Reading an Antibody Interface on a TonB C-Terminal Domain

What should an antibody offer an arginine that sits in the middle of a helical surface, with small and aromatic residues on either side? That arginine belongs to the target, a TonB C-terminal domain-containing protein from Sphaerotilaceae.

Target sequence: MFERNKGAIYALYNRALREDPSLQGKVVLELKIAPAGDVVGVRIVSSELHASELEGKLLARVRQFDFGAKDVEQMVVSWPVDFLPS

Starting binder, an antibody Fv with heavy and light chains: VH: EVQLVESGGGLVQPGGSLRLSCAASGFTVSSYDMNWVRQAPGKGLEWVSYILDGSSSTYYADSVKGRFTISRDNAKNSLYLQMNSLRAEDTAVYYCARLTEYRSYDDSSFVFAYWGQGTLVTVSS VL: DIVMTQSPLSLPVTPGEPASISCRSSQSLLFEKFMILLDWYLQKPGQSPQLLIYLASKRASGVPDRFSGSGSGTDFTLKISRVEAEDVGVYYCMQSLKLFTFGQGTRLEIK

Structure prediction before any mutation:
């Protein structure tokens, strides 16, 4: 489900590393996905980043995702993301 | 339509100073990482400097660090490069470039998607 | 510092024939085990550079499918399956893992 969209998340992380090379840690996002596949809610459940600017950009970017129409009611899903510098 | 127009290039003696401008239209300059990239005559591209959209943090190539200062003026929607202590090796066409998130179906990267036409700086006696 | 080395530096090609340009980095450009931070730009005569390929293999919008990028780690290739007159110019690879570094450029010419 999330493999298609992780590139967008890690591109934001790569950019953020240019400003603060010490950024790393785990973030757990919670997404509310409408039957049409659009994101209708997103929040950070937990974060080790301590980086409010990057966290804000992640939330804004995830709001733009489209998972495609499903034959189900609204979904609530958890997305754990692990940010490790290369 | 995104446009970037550089100006302020010219002939200057070694040790002199020059200020380049880049007028942006079709987007808000403070919303993007803005860059200077230069090209010496007959030579390849060299990244010079950028200024980040959020914190206004600035970064410089080692070849210009301490001599060049990148800045922006959000009210004029413009990017600047103040060049001091100029040397012959600074002779180049200077491009203004916008770092832009480029998306394909399932991938994303930040790339130099928009460039100005460049302005020539010549440093010689 | 990441050094980018291109070969050949000059590439004369007959129209309709394939072309291949090599780019090598002094360090792996792999980010987070899956993103390859290698881009290709074309500078046509008298013009500013334009993006061709990003993430080693993805074509930018409007780039014809005769252009393809490949490679991983430290070795990368740009291929043009059938060169056209409009493809003349200088091709640059660029790494974006640590700041930005361009290769020296490969001048593609019609012979």
């Amino acid at each position: 489900m999330f493999e298609r969209n992780k590139g967008a998340i890690y591109a934001l992380y790569n950019r953020a590393l240019r400003e603060d090379p010490s950024l790393q840690g785990k973030v757990v996002l919670e997404l509310k996905i409408a039957p049409a596949g659009d994101v209708v809610g997103v929040r950070i459940v937990s974060s080790e980043l301590h980086a409010s600017e990057l966290e804000g950009k992640l939330l804004a970017r995830v709001r733009q995702f489209d998972f495609g129409a499903k034959d189900v009611e609204q979904m609530v899903v958890s997305w754990p993301v692990d940010f490790l510098p290369s | 339509e995104v446009q970037l127009v550089e100006s302020g290039g010219g002939l200057v003696q070694p040790g002199g100073s020059l200020r380049l401008s880049c007028a942006a239209s079709g987007f808000t300059v403070s919303s993007y990482d803005m860059n200077w990239v230069r090209q010496a005559p007959g030579k390849g591209l060299e990244w010079v400097s950028y200024i980040l959209d959020g914190s206004s943090s600035t970064y410089y190539a080692d070849s210009v660090k301490g001599r060049f200062t990148i800045s922006r003026d959000n009210a004029k929607n413009s990017l600047y490069l103040q060049m001091n202590s100029l040397r012959a090796e600074d002779t180049a066409v200077y491009y203004c470039a916008r770092l832009t998130e480029y998306r394909s179906y399932d991938d994303s990267s930040f790339v130099f998607a928009y460039w100005g036409q460049g302005t020539l700086v010549t440093v010689s006696s | 510092d990441i050094v980018m080395t291109q070969s050949p530096l000059s590439l004369p090609v007959t129209p309709g024939e394939p072309a291949s340009i090599s780019c090598r980095s002094s360090q792996s450009l792999l980010f987070e085990k899956f993103m390859i931070l290698l881009d290709w730009y074309l500078q046509k005569p008298g013009q500013s550079p334009q993006l061709l390929i990003y993430l080693a293999s993805k074509r930018a919008s409007g780039v014809p499918d005769r252009f393809s990028g490949s490679g991983s780690g430290t070795d990368f290739t740009l291929k043009i399956s059938r060169v056209e007159a409009e493809d003349v110019g200088v091709y640059y690879c660029m790494q974006s893992l640590k700041l930005f570094t361009f290769g020296q450029g490969t001048r593609l010419e019609i012979k």

The arginine is R15. In the starting model, two heavy-chain acids, H:D33 and H:D53, form salt bridges with it. Around it lie Y10, A11, Y13 and N14, which meet mostly aromatic side chains from both chains. Residues prefixed H: or L: belong to the binder, those without a prefix belong to the target, and numbering runs sequentially along each chain. The structures are models, and every effect on binding described here comes from a computed interface score; none has been measured at the bench. Each variant is compared with the baseline, the best design so far, and replaces it only if predicted to be better.

1. H:S109 lies in CDR-H3, close to A11 but hardly touching it. What happens if this small polar residue becomes a large aromatic one, H:S109F? Computed binding goes up by a wide margin, and the substitution is carried forward. The new ring packs against A11 and N14, probably because its size fills space that serine leaves open. Elsewhere, H:Y59 loses its hydrogen bonds to the backbone of R18 and E19, so the gain comes despite some losses.

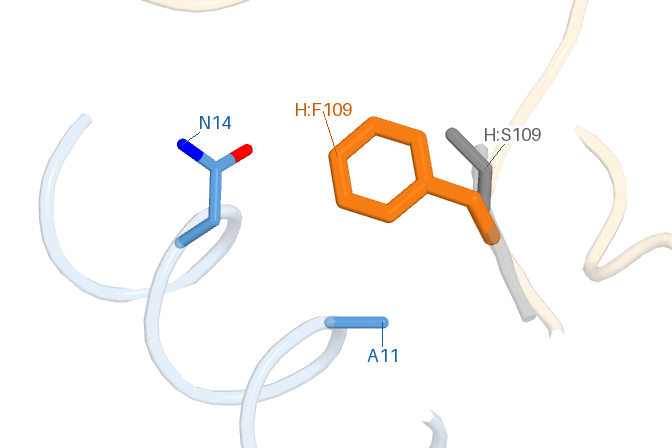
H:S109F beside A11 and N14, with the old side chain in gray, the new one in orange and the target's residues in blue. Here and below, any dashes link polar atoms that lie close in one sampled model; a bond that most other predictions lack is treated as absent in the text.

2. Next to it, H:F110 packs on A11, L12 and R15. Could a smaller, non-aromatic side chain do the same work, as in H:F110L? The variant is expected to be a much weaker binder, and the baseline stands. Leucine keeps only A11, which suggests that it is too small to span the patch. The whole pose also shifts, loosening contacts from other residues, so the loss can't be pinned on this side chain alone.

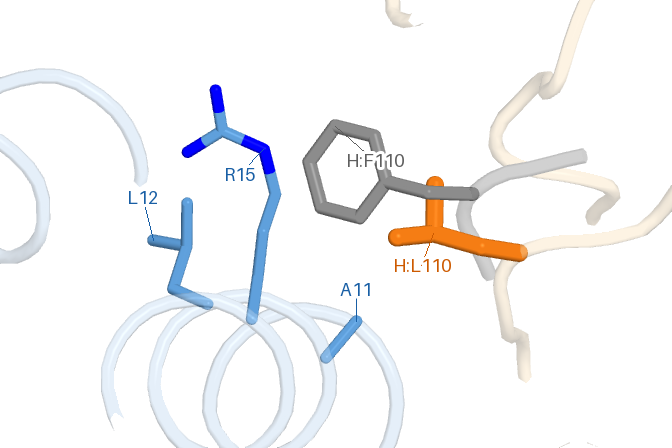
H:F110L near A11, L12 and R15.

3. H:R103, also in CDR-H3, presents a puzzle: it lies against R61, a like charge, yet it also hydrogen-bonds to Q64. Does an uncharged aromatic, H:R103Y, suit the spot better? It comes out behind in the prediction, so arginine stays. Tyrosine still packs on R61 and hydrogen-bonds to it, but the link to Q64 is gone. Losing that polar partner may outweigh any relief from the like charges.

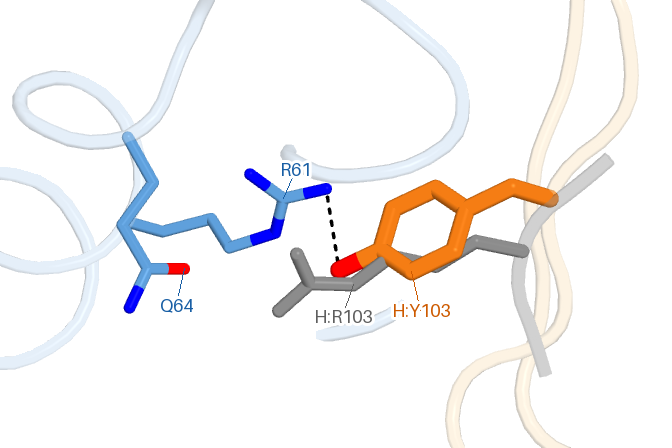
H:R103Y near R61 and Q64.

4. H:E101 faces the same R61 with the opposite charge, forming a salt bridge. What if the acid gives way to a ring, H:E101Y? Computed binding goes down sharply, and the substitution is dropped. The model finds no reliable placement for this variant, so its new contacts can't be read. The likely reason is simple: tyrosine has no negative charge with which to answer R61.

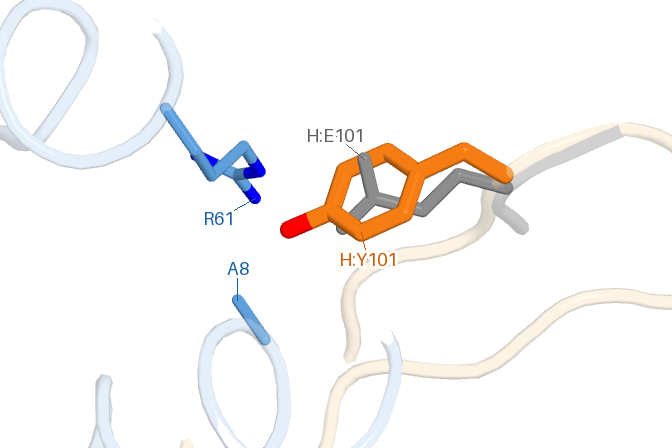
H:E101Y laid onto the earlier design's pose, near A8 and R61.

5. Now cross to the light chain. L:F31, in CDR-L1, packs on Y10, Y13, N14 and L17. Is it enough to be greasy there, without being aromatic, as in L:F31L? By the score the variant is far inferior, and phenylalanine remains. Leucine holds Y10 and N14 but lets go of Y13 and L17, probably for want of size. H:Y59 regains its hydrogen bonds to the backbone of R18 and E19, which evidently doesn't make up the difference.

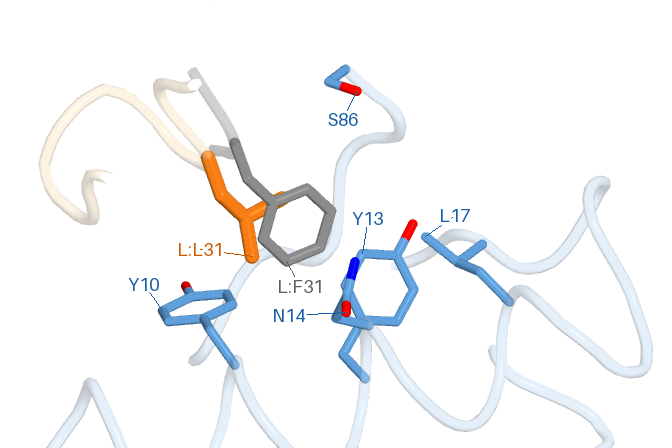
L:F31L among Y10, Y13, N14 and L17.

6. Suppose the same position receives something small and polar, L:F31S. How does the interface respond? Binding is predicted to be much weaker, and the baseline is unchanged. The variant doesn't settle into a trustworthy pose, so there are no new contacts to compare. Serine has neither the bulk nor the nonpolar surface that phenylalanine lays against this patch, and that is a reasonable guess at the cause.

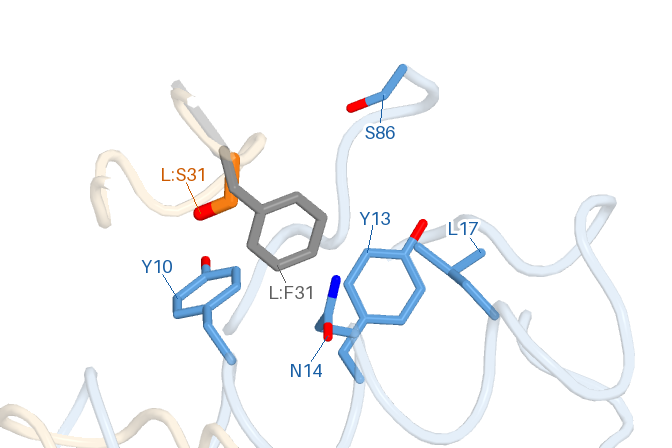
L:F31S laid onto the earlier design's pose, near Y10, Y13, N14 and L17.

7. Then what about keeping the ring and adding only a hydroxyl, L:F31Y? This variant too comes out far behind in the prediction, and it isn't kept. Again the modelled position is too uncertain to interpret. Since the aromatic ring is still there, the added polar group is the natural suspect, though no contact confirms it.

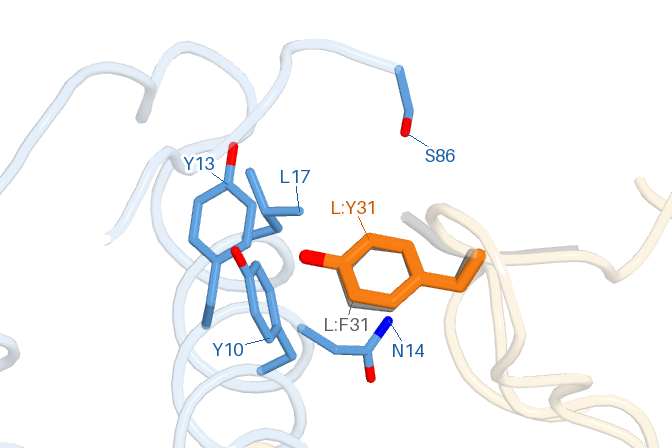
L:F31Y laid onto the earlier design's pose, near Y10, Y13, N14 and L17.

8. H:L99 sits at the start of CDR-H3 and only grazes R18. Does a residue with so little contact tolerate a polar replacement, H:L99T? It is expected to be a far weaker binder, and leucine is retained. The contacts don't explain the size of this drop: there was little to lose at the target, and the variant has no dependable pose. Leucine may matter more for supporting the loop than for touching the target, but that is conjecture.

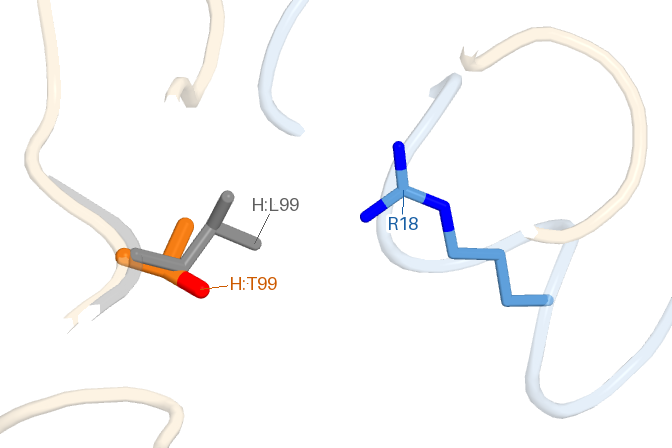
H:L99T laid onto the earlier design's pose, near R18.

9. Return to L:F31 with a compact, branched, nonpolar side chain, L:F31V. Is that a workable compromise? Computed binding falls heavily, and the baseline holds. No confident placement emerges here either. Valine is nonpolar but much smaller than phenylalanine and has no ring, so the result agrees with the leucine variant: nonpolar character alone doesn't seem to be enough.

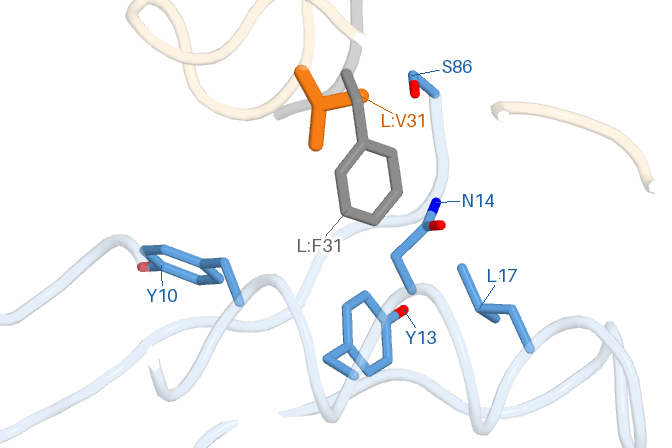
L:F31V near Y10, Y13, N14 and L17.

10. The neighbor, L:E32, packs on Y10, Y13 and L84, and its side chain hydrogen-bonds to the backbone of L84. What does its negative charge contribute? Remove it with L:E32Q, and the variant is far superior by the score; glutamine joins the baseline. Every one of those contacts is kept, so the contacts themselves don't account for the gain. One inference is that the charge, which had no salt-bridge partner here, was a cost that neutral glutamine avoids.

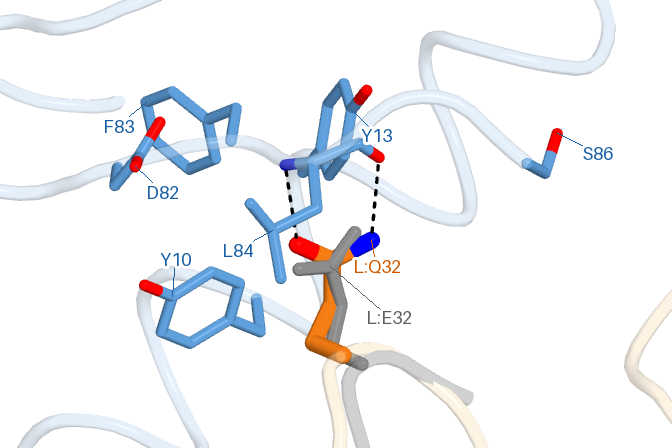
L:E32Q near Y10, Y13 and L84.

11. Back to R15 and the acids that meet it. Can H:D33, in CDR-H1, be replaced by a small neutral residue, H:D33S? The variant is predicted to bind less well, and aspartate stays. Serine makes no steady contact with the target, so the salt bridge with R15 disappears, the most plausible reason for the drop. H:D53 also loses its salt bridge with K57, while H:S57 gains a hydrogen bond to E19.

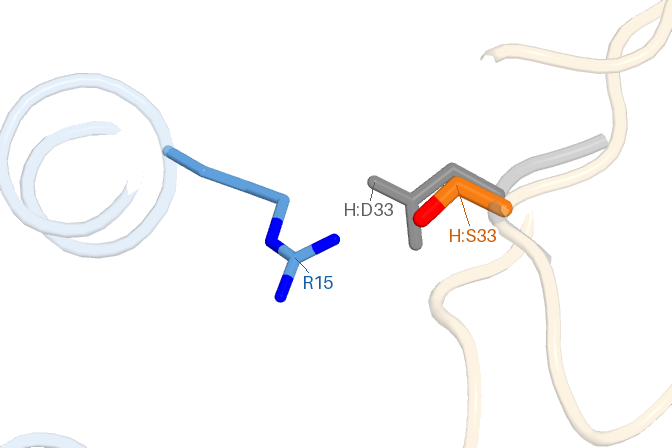
H:D33S near R15.

12. H:D107, in CDR-H3, lies at the fringe of the interface, just reaching R4. Does its charge matter at that distance, or will the neutral H:D107N serve? The two come out level in the prediction, and the baseline is left as it was. Both side chains make only slight contact with R4, so it is unsurprising that exchanging one for the other changes little.

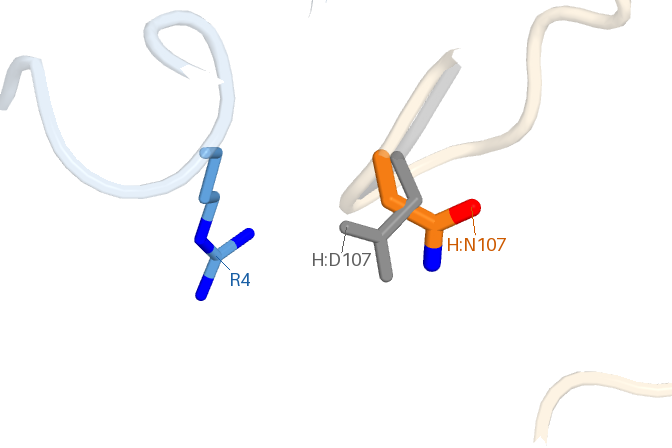
H:D107N near R4.

13. The baseline now has glutamine beside L:F31. Does that new neighbor make L:F31L acceptable? Computed binding still drops steeply, and phenylalanine keeps its place. As before, leucine reaches Y10 and N14 but not Y13 or L17, consistent with a side chain too small for the site. H:F109 also loses its packing on N14, and L:F34 its packing on G7, so the damage may not be confined to one residue.

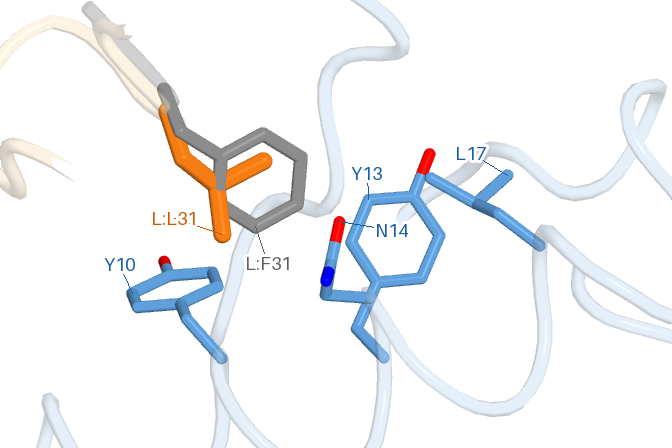
L:F31L, with glutamine at L:32, near Y10, Y13, N14 and L17.

14. L:F34, at the other end of this loop, packs on K6, G7 and Y10. Is its ring as important, or can leucine stand in, L:F34L? The variant is inferior by the score, and the substitution is not adopted. Leucine still covers K6 and Y10 but no longer packs on G7. Its smaller, non-aromatic side chain probably leaves that end less well covered.

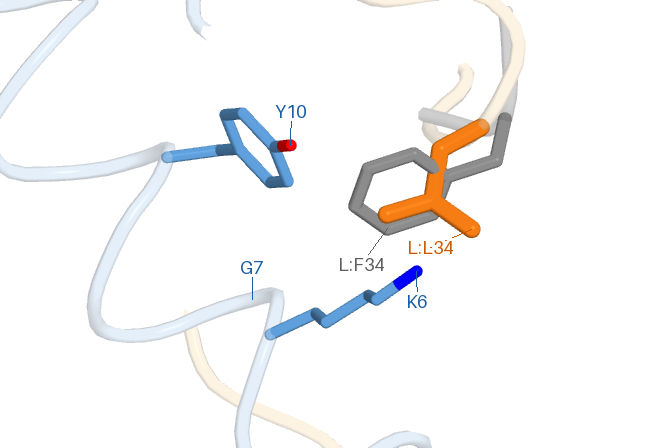
L:F34L near K6, G7 and Y10.

15. H:Y59, in CDR-H2, packs on R18 and E19, but in the baseline its side chain no longer hydrogen-bonds to either. What if it becomes purely nonpolar, H:Y59L? The variant is expected to be a stronger binder, and leucine is carried forward. It keeps R18 and gives up E19. Dropping a hydroxyl with no listed partner may help. H:S57 now hydrogen-bonds to E19, but that bond also appeared in variants that didn't improve, so it is weak evidence for the cause. The backbone of L:S96 gains a hydrogen bond to N14.

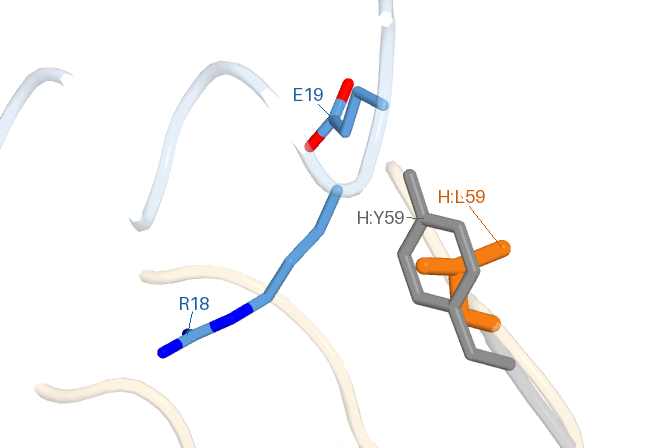
H:Y59L near R18 and E19.

16. H:S108, in CDR-H3, lightly touches G7, A8, A11 and R61. Would a long, positively charged side chain make more of the spot, as in H:S108R? It comes out behind in the prediction, and serine remains. The arginine does pack on A8, but it brings a like charge close to R61. Meanwhile H:R103 loses its packing on R61 and its hydrogen bond to Q64. Charge repulsion is the likeliest reason.

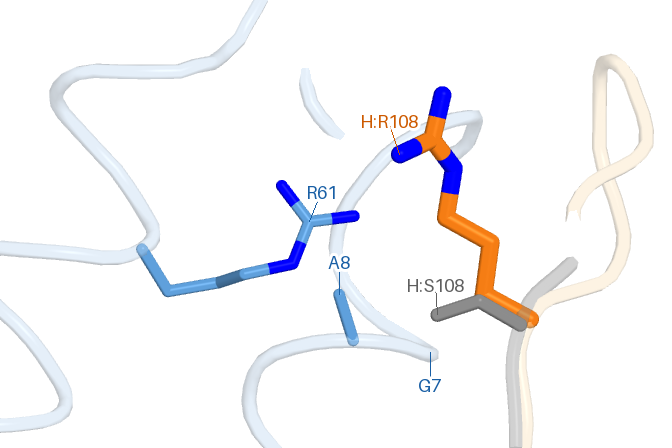
H:S108R near G7, A8 and R61.

The best design overall is therefore the one carrying H:S109F, L:E32Q and H:Y59L, and it is predicted to bind far more strongly than the starting antibody.

Final binder: VH: EVQLVESGGGLVQPGGSLRLSCAASGFTVSSYDMNWVRQAPGKGLEWVSYILDGSSSTLYADSVKGRFTISRDNAKNSLYLQMNSLRAEDTAVYYCARLTEYRSYDDSFFVFAYWGQGTLVTVSS VL: DIVMTQSPLSLPVTPGEPASISCRSSQSLLFQKFMILLDWYLQKPGQSPQLLIYLASKRASGVPDRFSGSGSGTDFTLKISRVEAEDVGVYYCMQSLKLFTFGQGTRLEIK

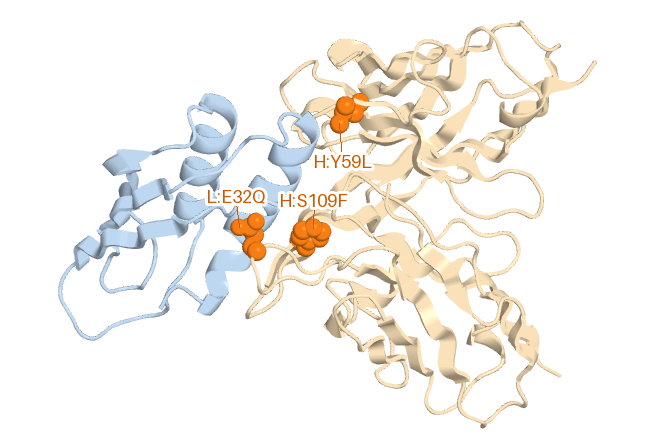
The whole final complex, with the target in pale blue, the binder in pale orange and the side chains that differ from the start as orange spheres.

What, then, does this target want from a binder? The predictions favor large nonpolar aromatics over the helical surface. Phenylalanine at L:31 is the firmest case: leucine, serine, tyrosine and valine all do much worse there, so both size and freedom from added polarity seem to count. Phenylalanine is also favored at H:109, H:110 and L:34, though fewer alternatives were tried and the pose shift clouds H:110.

Among the target's basic residues, the predictions favor acids: H:D33 for R15 and H:E101 for R61. H:D53 also bridges R15 and K57, but was never varied. An extra positive charge near R61 is best avoided, as H:108 suggests, yet H:R103 is preferred to tyrosine, perhaps for its bond to Q64. At L:32, a neutral side chain that can still hydrogen-bond to the backbone of L84 is favored over an acid. At H:59, leucine against R18 is favored over tyrosine. Finally, H:L99 is best left alone despite its slight contact, while the charge at H:107 appears to matter little.